# A minibinder against a bacterial rhodanese domain-containing protein

The starting design is an 86-residue minibinder that sets a loop and a helix against a bacterial rhodanese domain-containing protein.

Target: MIGGMKAWHAAGFSTERIGQMSVHELNERKSSLQVLDVRSPGEWKKGHVPGARHVYVPELGKRIGELDRNKQTAVYCGSGYRASIATSILKPQGFKELWNIPGSWEAWKKAKLPVEGADSE

Starting design: DNHSSSMIIKKLYARVGKHKFLLVFEKIGEKIKVFIYEYDGKEYKPIEVVEYVNGLFSLDLKHLSDEDLEMLFFVIYEEIQEVKQQ

Computed backbone of the complex, before any changes:
Amino acid sequence: MIGGMKAWHAAGFSTERIGQMSVHELNERKSSLQVLDVRSPGEWKKGHVPGARHVYVPELGKRIGELDRNKQTAVYCGSGYRASIATSILKPQGFKELWNIPGSWEAWKKAKLPVEGADSE
Amino acid sequence: DNHSSSMIIKKLYARVGKHKFLLVFEKIGEKIKVFIYEYDGKEYKPIEVVEYVNGLFSLDLKHLSDEDLEMLFFVIYEEIQEVKQQ
Repeated sequence: MIGGMKAWHAAGFSTERIGQMSVHELNERKSSLQVLDVRSPGEWKKGHVPGARHVYVPELGKRIGELDRNKQTAVYCGSGYRASIATSILKPQGFKELWNIPGSWEAWKKAKLPVEGADSE
Repeated sequence: DNHSSSMIIKKLYARVGKHKFLLVFEKIGEKIKVFIYEYDGKEYKPIEVVEYVNGLFSLDLKHLSDEDLEMLFFVIYEEIQEVKQQ
């Protein structure tokens, strides 16, 4: 196969229809991305990434029409598992560019990045 | 198939938090139906049917906490992936 060398890079890229974006890169790019929070409503209310859209993962199937498939989409959850399921659901639905956020919300909080929607203390 | 049926039927008992479920998976062509039964202390009663169509399904069971709801969703999702491979 002539694409053998491309296939080695594309094997990395066949998983990279789901790219990896650090919380710091997300913070810099969030206003130009579709940022998807798939955590529970309670987690959302305690604070989320500024400008994020909330779609709880069990509701994703019926709410997928609310998302723009042509936008670059960063998906996060608490620690990563729920986001990995969400991206697996979204990928065959024609989303052009999906990004995982390593460490998800836990990494965002650890880095002390901006928070929207948090209850006051 | 031997009896003019092409359906694949699989049963899974699952405990999620304090809830006991029986999940019955029925595949008809490209669709998967999931019949959800919950134990009420005496018997398993039907509470919901969800469909996996075109790679999508949703789960909304108002009596479950968010944590239990998402766990049941993942149990069903994982099993759907196995049934698809049959």

Every structure and binding verdict here comes from computation rather than experiment.

In the binder's loop, N54, L56, S58 and L59 meet target P58, G61, K62, I64 and Q93. Along its helix, D66 and E70 hold target Y56, and E70 also forms a salt bridge with target R82. Binder L69, F73, F74 and Y77 cover a largely hydrophobic patch around target V57, P58, Y81, I85 and I89. Each mutant is built on, and compared with, the best design so far, called the working design.

## L56->N, F57->V, Y77->L

Binder L56 rests on target G61, I64 and Q93, F57 grazes target P58 and G61, and Y77 covers target I85 and I89. With these substitutions, the binder is predicted to grip the target worse.

N56 hydrogen-bonds to the target's G61 backbone but gives up the other partners, while L77 reaches only target I85. Smaller side chains probably leave hydrophobic surface uncovered. The starting design stays.

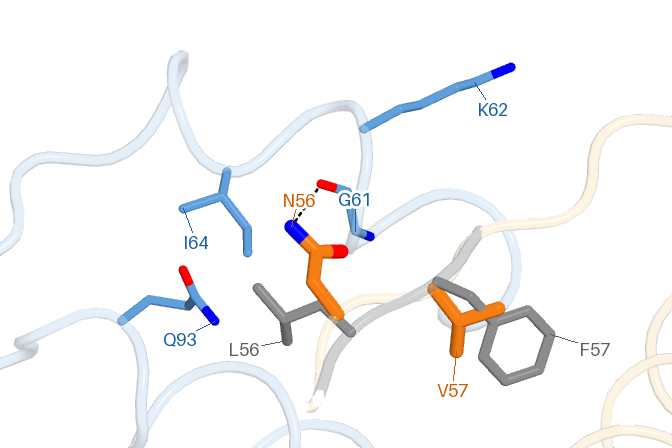
L56->N and F57->V near target G61, K62, I64 and Q93, with old side chains gray, new ones orange and target residues blue. Dashes in these pictures mark polar contacts in a single prediction; some don't hold up in repeat predictions, and the text doesn't count them.

## F57->W, F74->I, E79->M

Binder F57 only skims the target, F74 lies against target V57, Y81, R82 and I85, and E79 has no steady contact. In this binder, the substitutions boost predicted binding, and all three enter the working design.

W57 takes over target I89 from binder F73 and Y77, and F73 gains target I85. I74 makes little contact, and M79 has no lasting partner. The larger tryptophan ring may anchor the loop, but its contribution is not isolated.

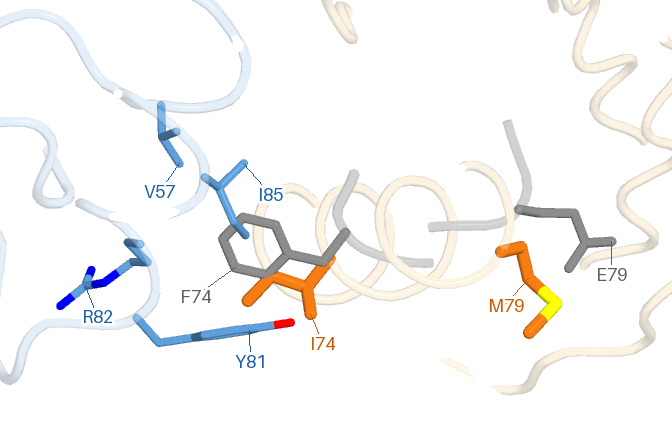
F74->I and E79->M, with target V57, Y81, R82 and I85.

## G55->E, L69->K, F73->S

Binder G55 brushes target S88, I89 and P92, L69 sits on target P58, and F73 covers target V57, P58 and I85. Under these substitutions, the interface is expected to become far weaker.

The mutant cannot be placed reliably. Putting charged and polar groups against a hydrophobic patch is a plausible cause.

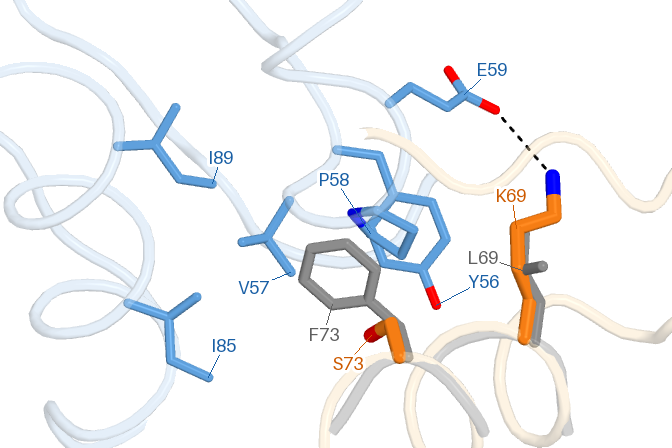
F73->S and L69->K, with target V57, P58 and I85.

## L69->Q, E70->A, F73->L

Binder L69 and F73 share target P58, while E70 hydrogen-bonds to target Y56 and pairs with target R82. The computed call on binding is strongly unfavorable.

Q69 still meets target P58, but A70 loses both polar links and L73 no longer reaches target I85. Both losses probably contribute.

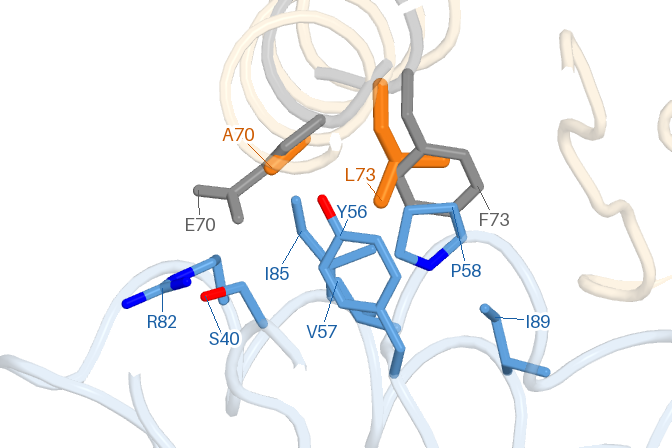
F73->L and E70->A, with target Y56, V57, P58, R82 and I85.

## L69->F, E70->W, Y77->S

Along the binder's helix, L69 contacts target P58, E70 holds target Y56 and R82, and Y77 leans on target I85. With these substitutions, the modelled binder appears to bind far less tightly.

No dependable pose emerges. Larger rings may crowd one part of the helix while serine empties another, and tryptophan cannot form the salt bridge.

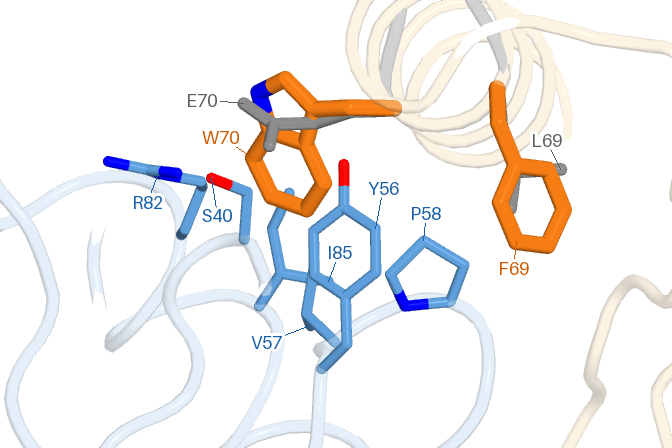
E70->W and L69->F overlaid on the earlier pose, with target Y56, P58 and R82.

## G55->N, D66->Y, E70->I

Binder G55 lies lightly against target P92, D66 contacts target P41 and Y56, and E70 links target Y56 and R82. The predicted binding verdict for this mutant: worsened.

N55 settles against target P92, and Y66 keeps the old contacts. I70 lies against target Y56, P58 and R82 without the hydrogen bond or salt bridge, suggesting that packing is a poor replacement for them.

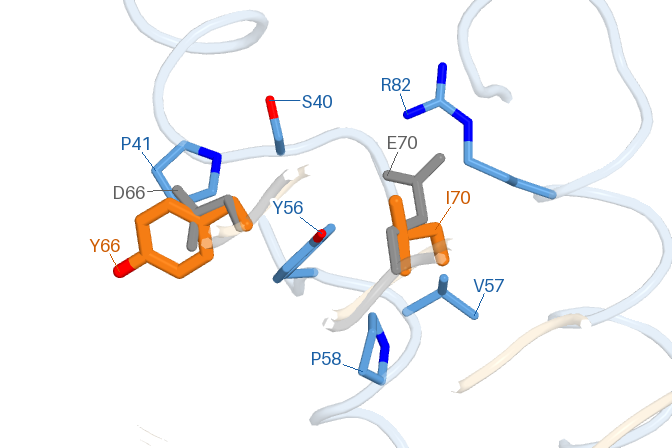
E70->I and D66->Y, with target P41, Y56, P58 and R82.

## D60->R, F73->M, I74->V

Binder D60 forms a salt bridge with target K62, F73 fills the hydrophobic patch, and I74 grazes target Y81 and I85. With these substitutions, the binder is predicted to grip far worse.

The pose shifts, although M73 keeps the ring's partners and V74 meets target Y81. R60 puts a positive charge beside target K62, so attraction probably gives way to repulsion.

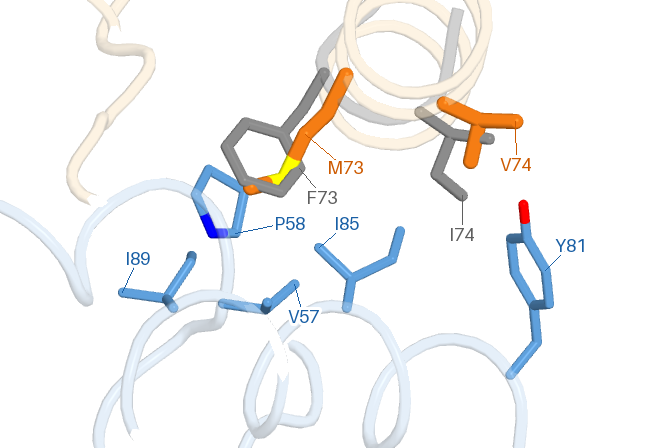
F73->M and I74->V, with target V57, P58, Y81 and I85.

## S58->N, L59->A, D60->R

In the binder's loop, S58 contacts target E59, G61 and K62, L59 shares a backbone hydrogen bond with target P58, and D60 pairs with target K62. These substitutions sharply reduce predicted binding.

N58 retains only target K62, while A59 and R60 lose steady contact. Alanine could make the same backbone bond, so its loss suggests a change in how the loop sits.

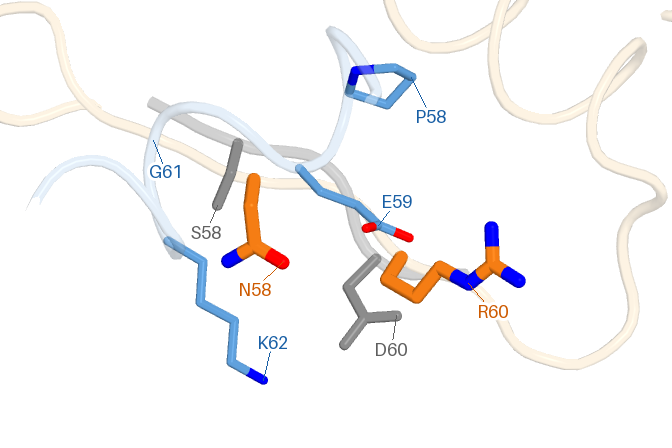
S58->N and D60->R, with target P58, E59, G61 and K62.

## W57->F, S58->N, L59->D

Binder W57 covers target I89, while S58 and L59 follow the target between P58 and K62. Under these substitutions, the modelled interface becomes much weaker.

F57 meets target P58 instead, and N58 scarcely reaches target K62. D59 gains a salt bridge to that lysine but loses the backbone bond. The new charge pair apparently cannot make up for the loop's lost fit.

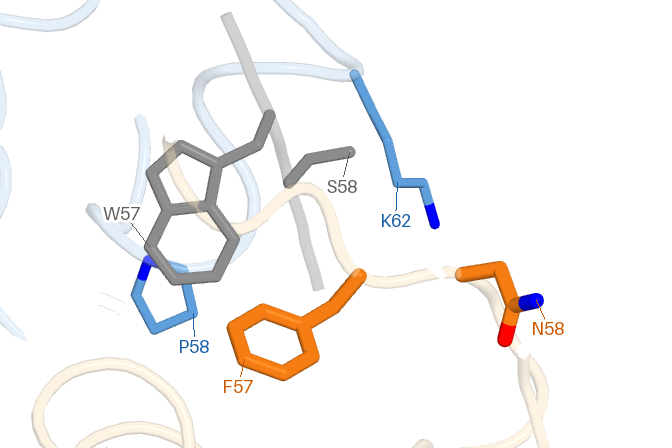
S58->N and W57->F, with target P58 and K62.

## K20->R, V34->I, M71->Q

Binder K20 and V34 lie in strands and M71 in the helix, and none touches the target steadily. Evaluated for their effect on binding, the substitutions receive a favorable computed call, and all three join the working design.

The new residues make no steady target contact either, so contacts do not explain the gain. An effect on the binder's own fold is possible.

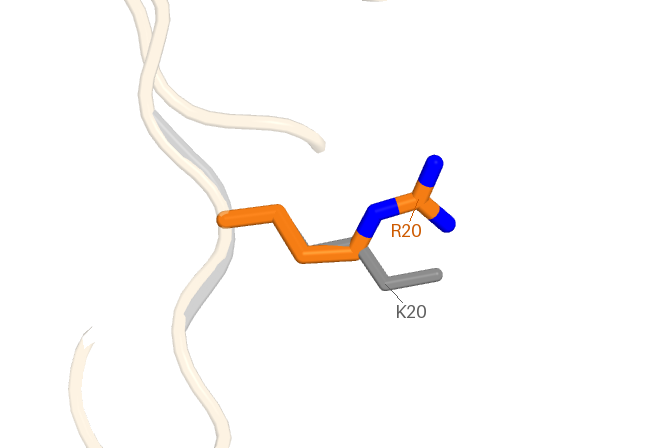
K20->R, with no target residue close enough to draw.

## D60->K, E67->A, E70->V

Binder D60 and E70 pair with target K62 and R82 respectively, and E67 brushes target Y56. With these substitutions, the binder is expected to bind less tightly.

K60 loses contact, A67 remains marginal, and V70 offers only packing. Binder W57 also leaves target I89. Losing both salt bridges is a likely cause.

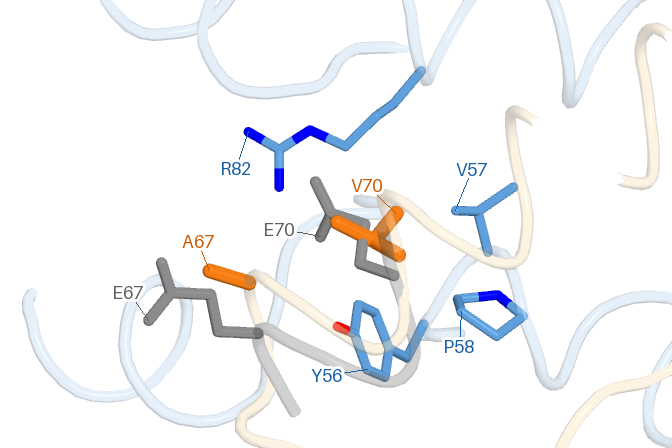
E70->V and E67->A, with target Y56, P58 and R82.

## L56->Q, S58->W, Q81->V

Binder L56 contacts target G61, I64 and Q93, S58 contacts target E59, G61 and K62, and binder Q81 has no regular partner. The predicted binding verdict: steady, leaving the working design unchanged.

Q56 and W58 keep the old partners, Q56 adds a hydrogen bond to the target's G61 backbone, and V81 stays out of contact. Preserving the loop's footprint may be why such different side chains are tolerated.

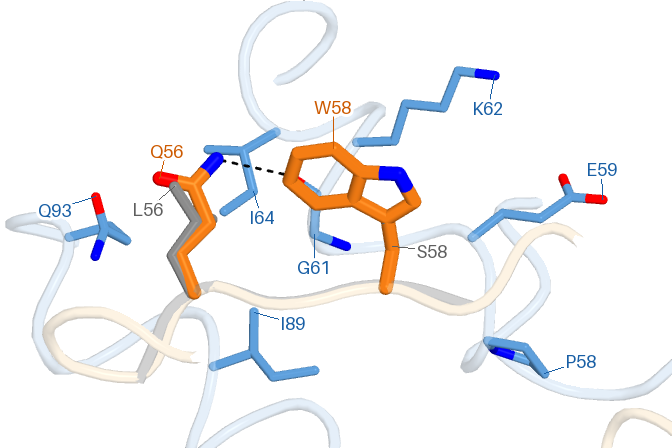
L56->Q and S58->W, with target E59, G61, K62, I64 and Q93.

## N54->M, W57->Y, D66->F

Binder N54, W57 and D66 make hydrogen bonds involving backbone atoms with target Q93, G61 and Y56 respectively, and W57 also covers target I89. With these substitutions, the predicted grip is far worse.

No trustworthy placement is found, so contacts offer no explanation. Changing the loop and helix together may unseat both.

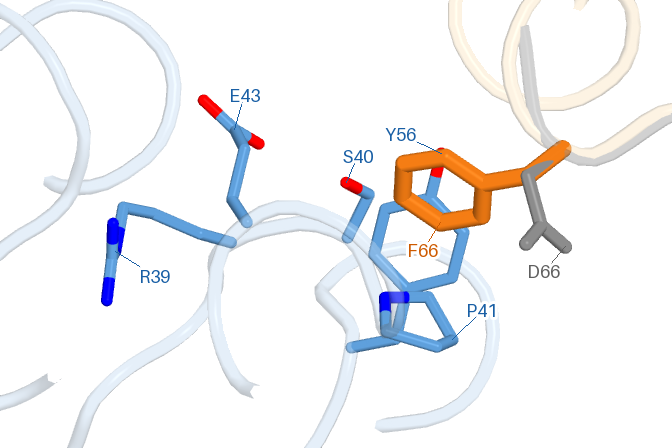
D66->F overlaid on the earlier pose, with target S40, P41, E43 and Y56.

## N54->F, L56->Y, D66->W

Binder N54 and L56 share target Q93, and D66 sits against target P41 and Y56. In this binder, the substitutions greatly reduce computed binding.

The mutant's position on the target is uncertain. Three new aromatic side chains may be too bulky for these sites.

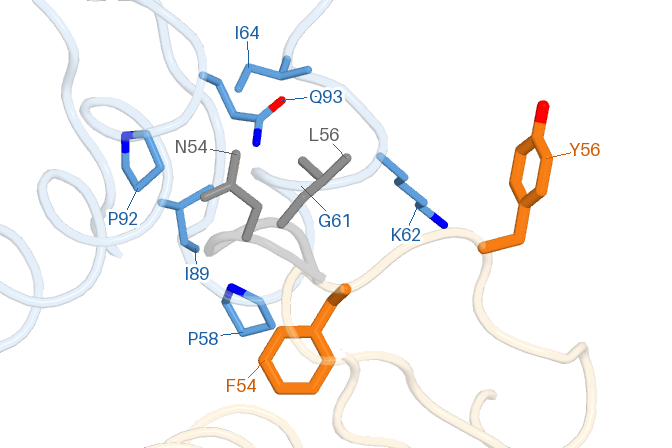
L56->Y and N54->F overlaid on the earlier pose, with target G61, I64, P92 and Q93.

## S58->Q, D66->I, E78->W

Binder S58 touches target E59, G61 and K62, D66 touches target P41 and Y56, and E78 hydrogen-bonds to target Y81. Under these substitutions, the interface is predicted to become far weaker.

Q58 loses target E59, but I66 keeps its partners and W78 adds packing on target Y81. These contacts hardly explain so large a drop, though removing two negative charges may matter.

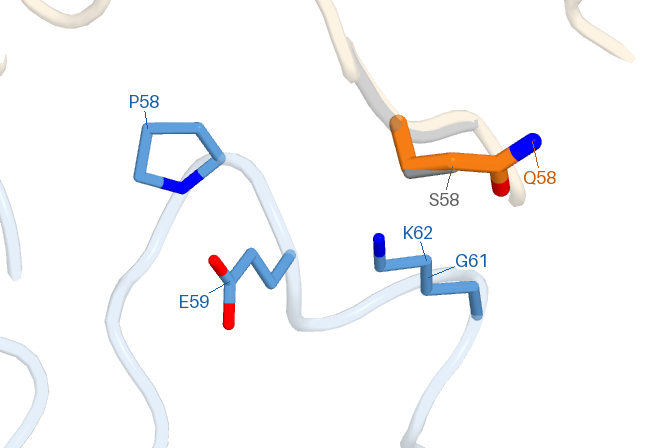
S58->Q, with target P58, E59, G61 and K62.

## L56->V, E67->R, F73->W

Binder L56 rests on target G61, I64 and Q93, E67 grazes target Y56, and F73 covers target V57, P58 and I85. The computed call on binding is strongly unfavorable.

V56 and R67 keep the old contacts. W73 extends to target I89 while binder W57 loses it, so the two tryptophans may compete for space.

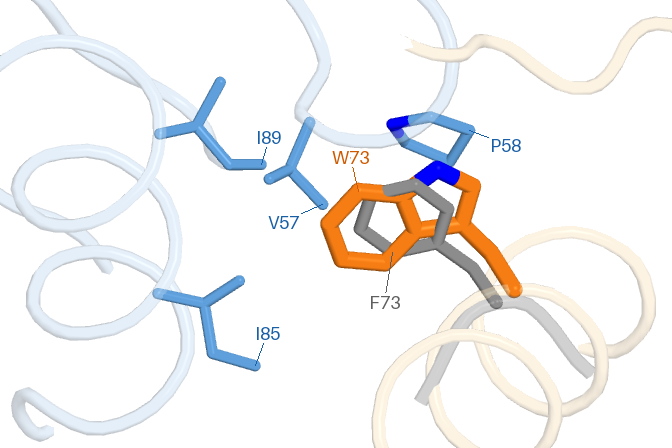
F73->W, with target V57, P58, I85 and I89.

## The design with F57->W, F74->I, E79->M, K20->R, V34->I and M71->Q

The best design carries these six substitutions. It has a confidently modelled interface and is predicted to bind far better than the start.

Final design: DNHSSSMIIKKLYARVGKHRFLLVFEKIGEKIKIFIYEYDGKEYKPIEVVEYVNGLWSLDLKHLSDEDLEQLFIVIYEMIQEVKQQ

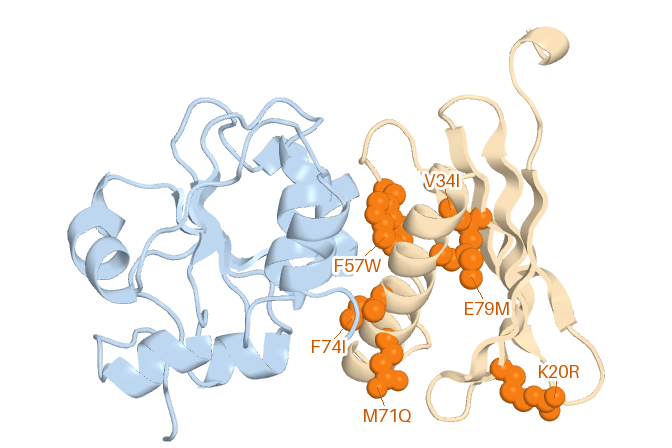
The final complex, with the target pale blue, the binder pale orange and side chains that differ from the start as orange spheres.

## What this target wants

Substitutions always come in threes here, so preferences at single positions are inferences.

On the binder's helix, the predictions favor glutamate at 70 for target Y56 and R82, with L69, F73 and Y77 covering the patch formed by target V57, P58 and I85. Every mutant that replaces F73, whether with a smaller or a larger side chain, fares far worse. Aspartate at binder 66 is favored over bulky hydrophobic residues, while position 74 need not be aromatic.

In the binder's loop, the predictions favor tryptophan at 57 against target I89, leucine at 59 with its backbone bond to target P58, and aspartate at 60 opposite target K62. Binder positions 56 and 58 tolerate glutamine and tryptophan together, and positions away from the interface can also bring predicted gains.

The predictions argue against positive charge at binder 60, added aromatic bulk at 54 and 66, and trading the polar links at 70 for packing alone.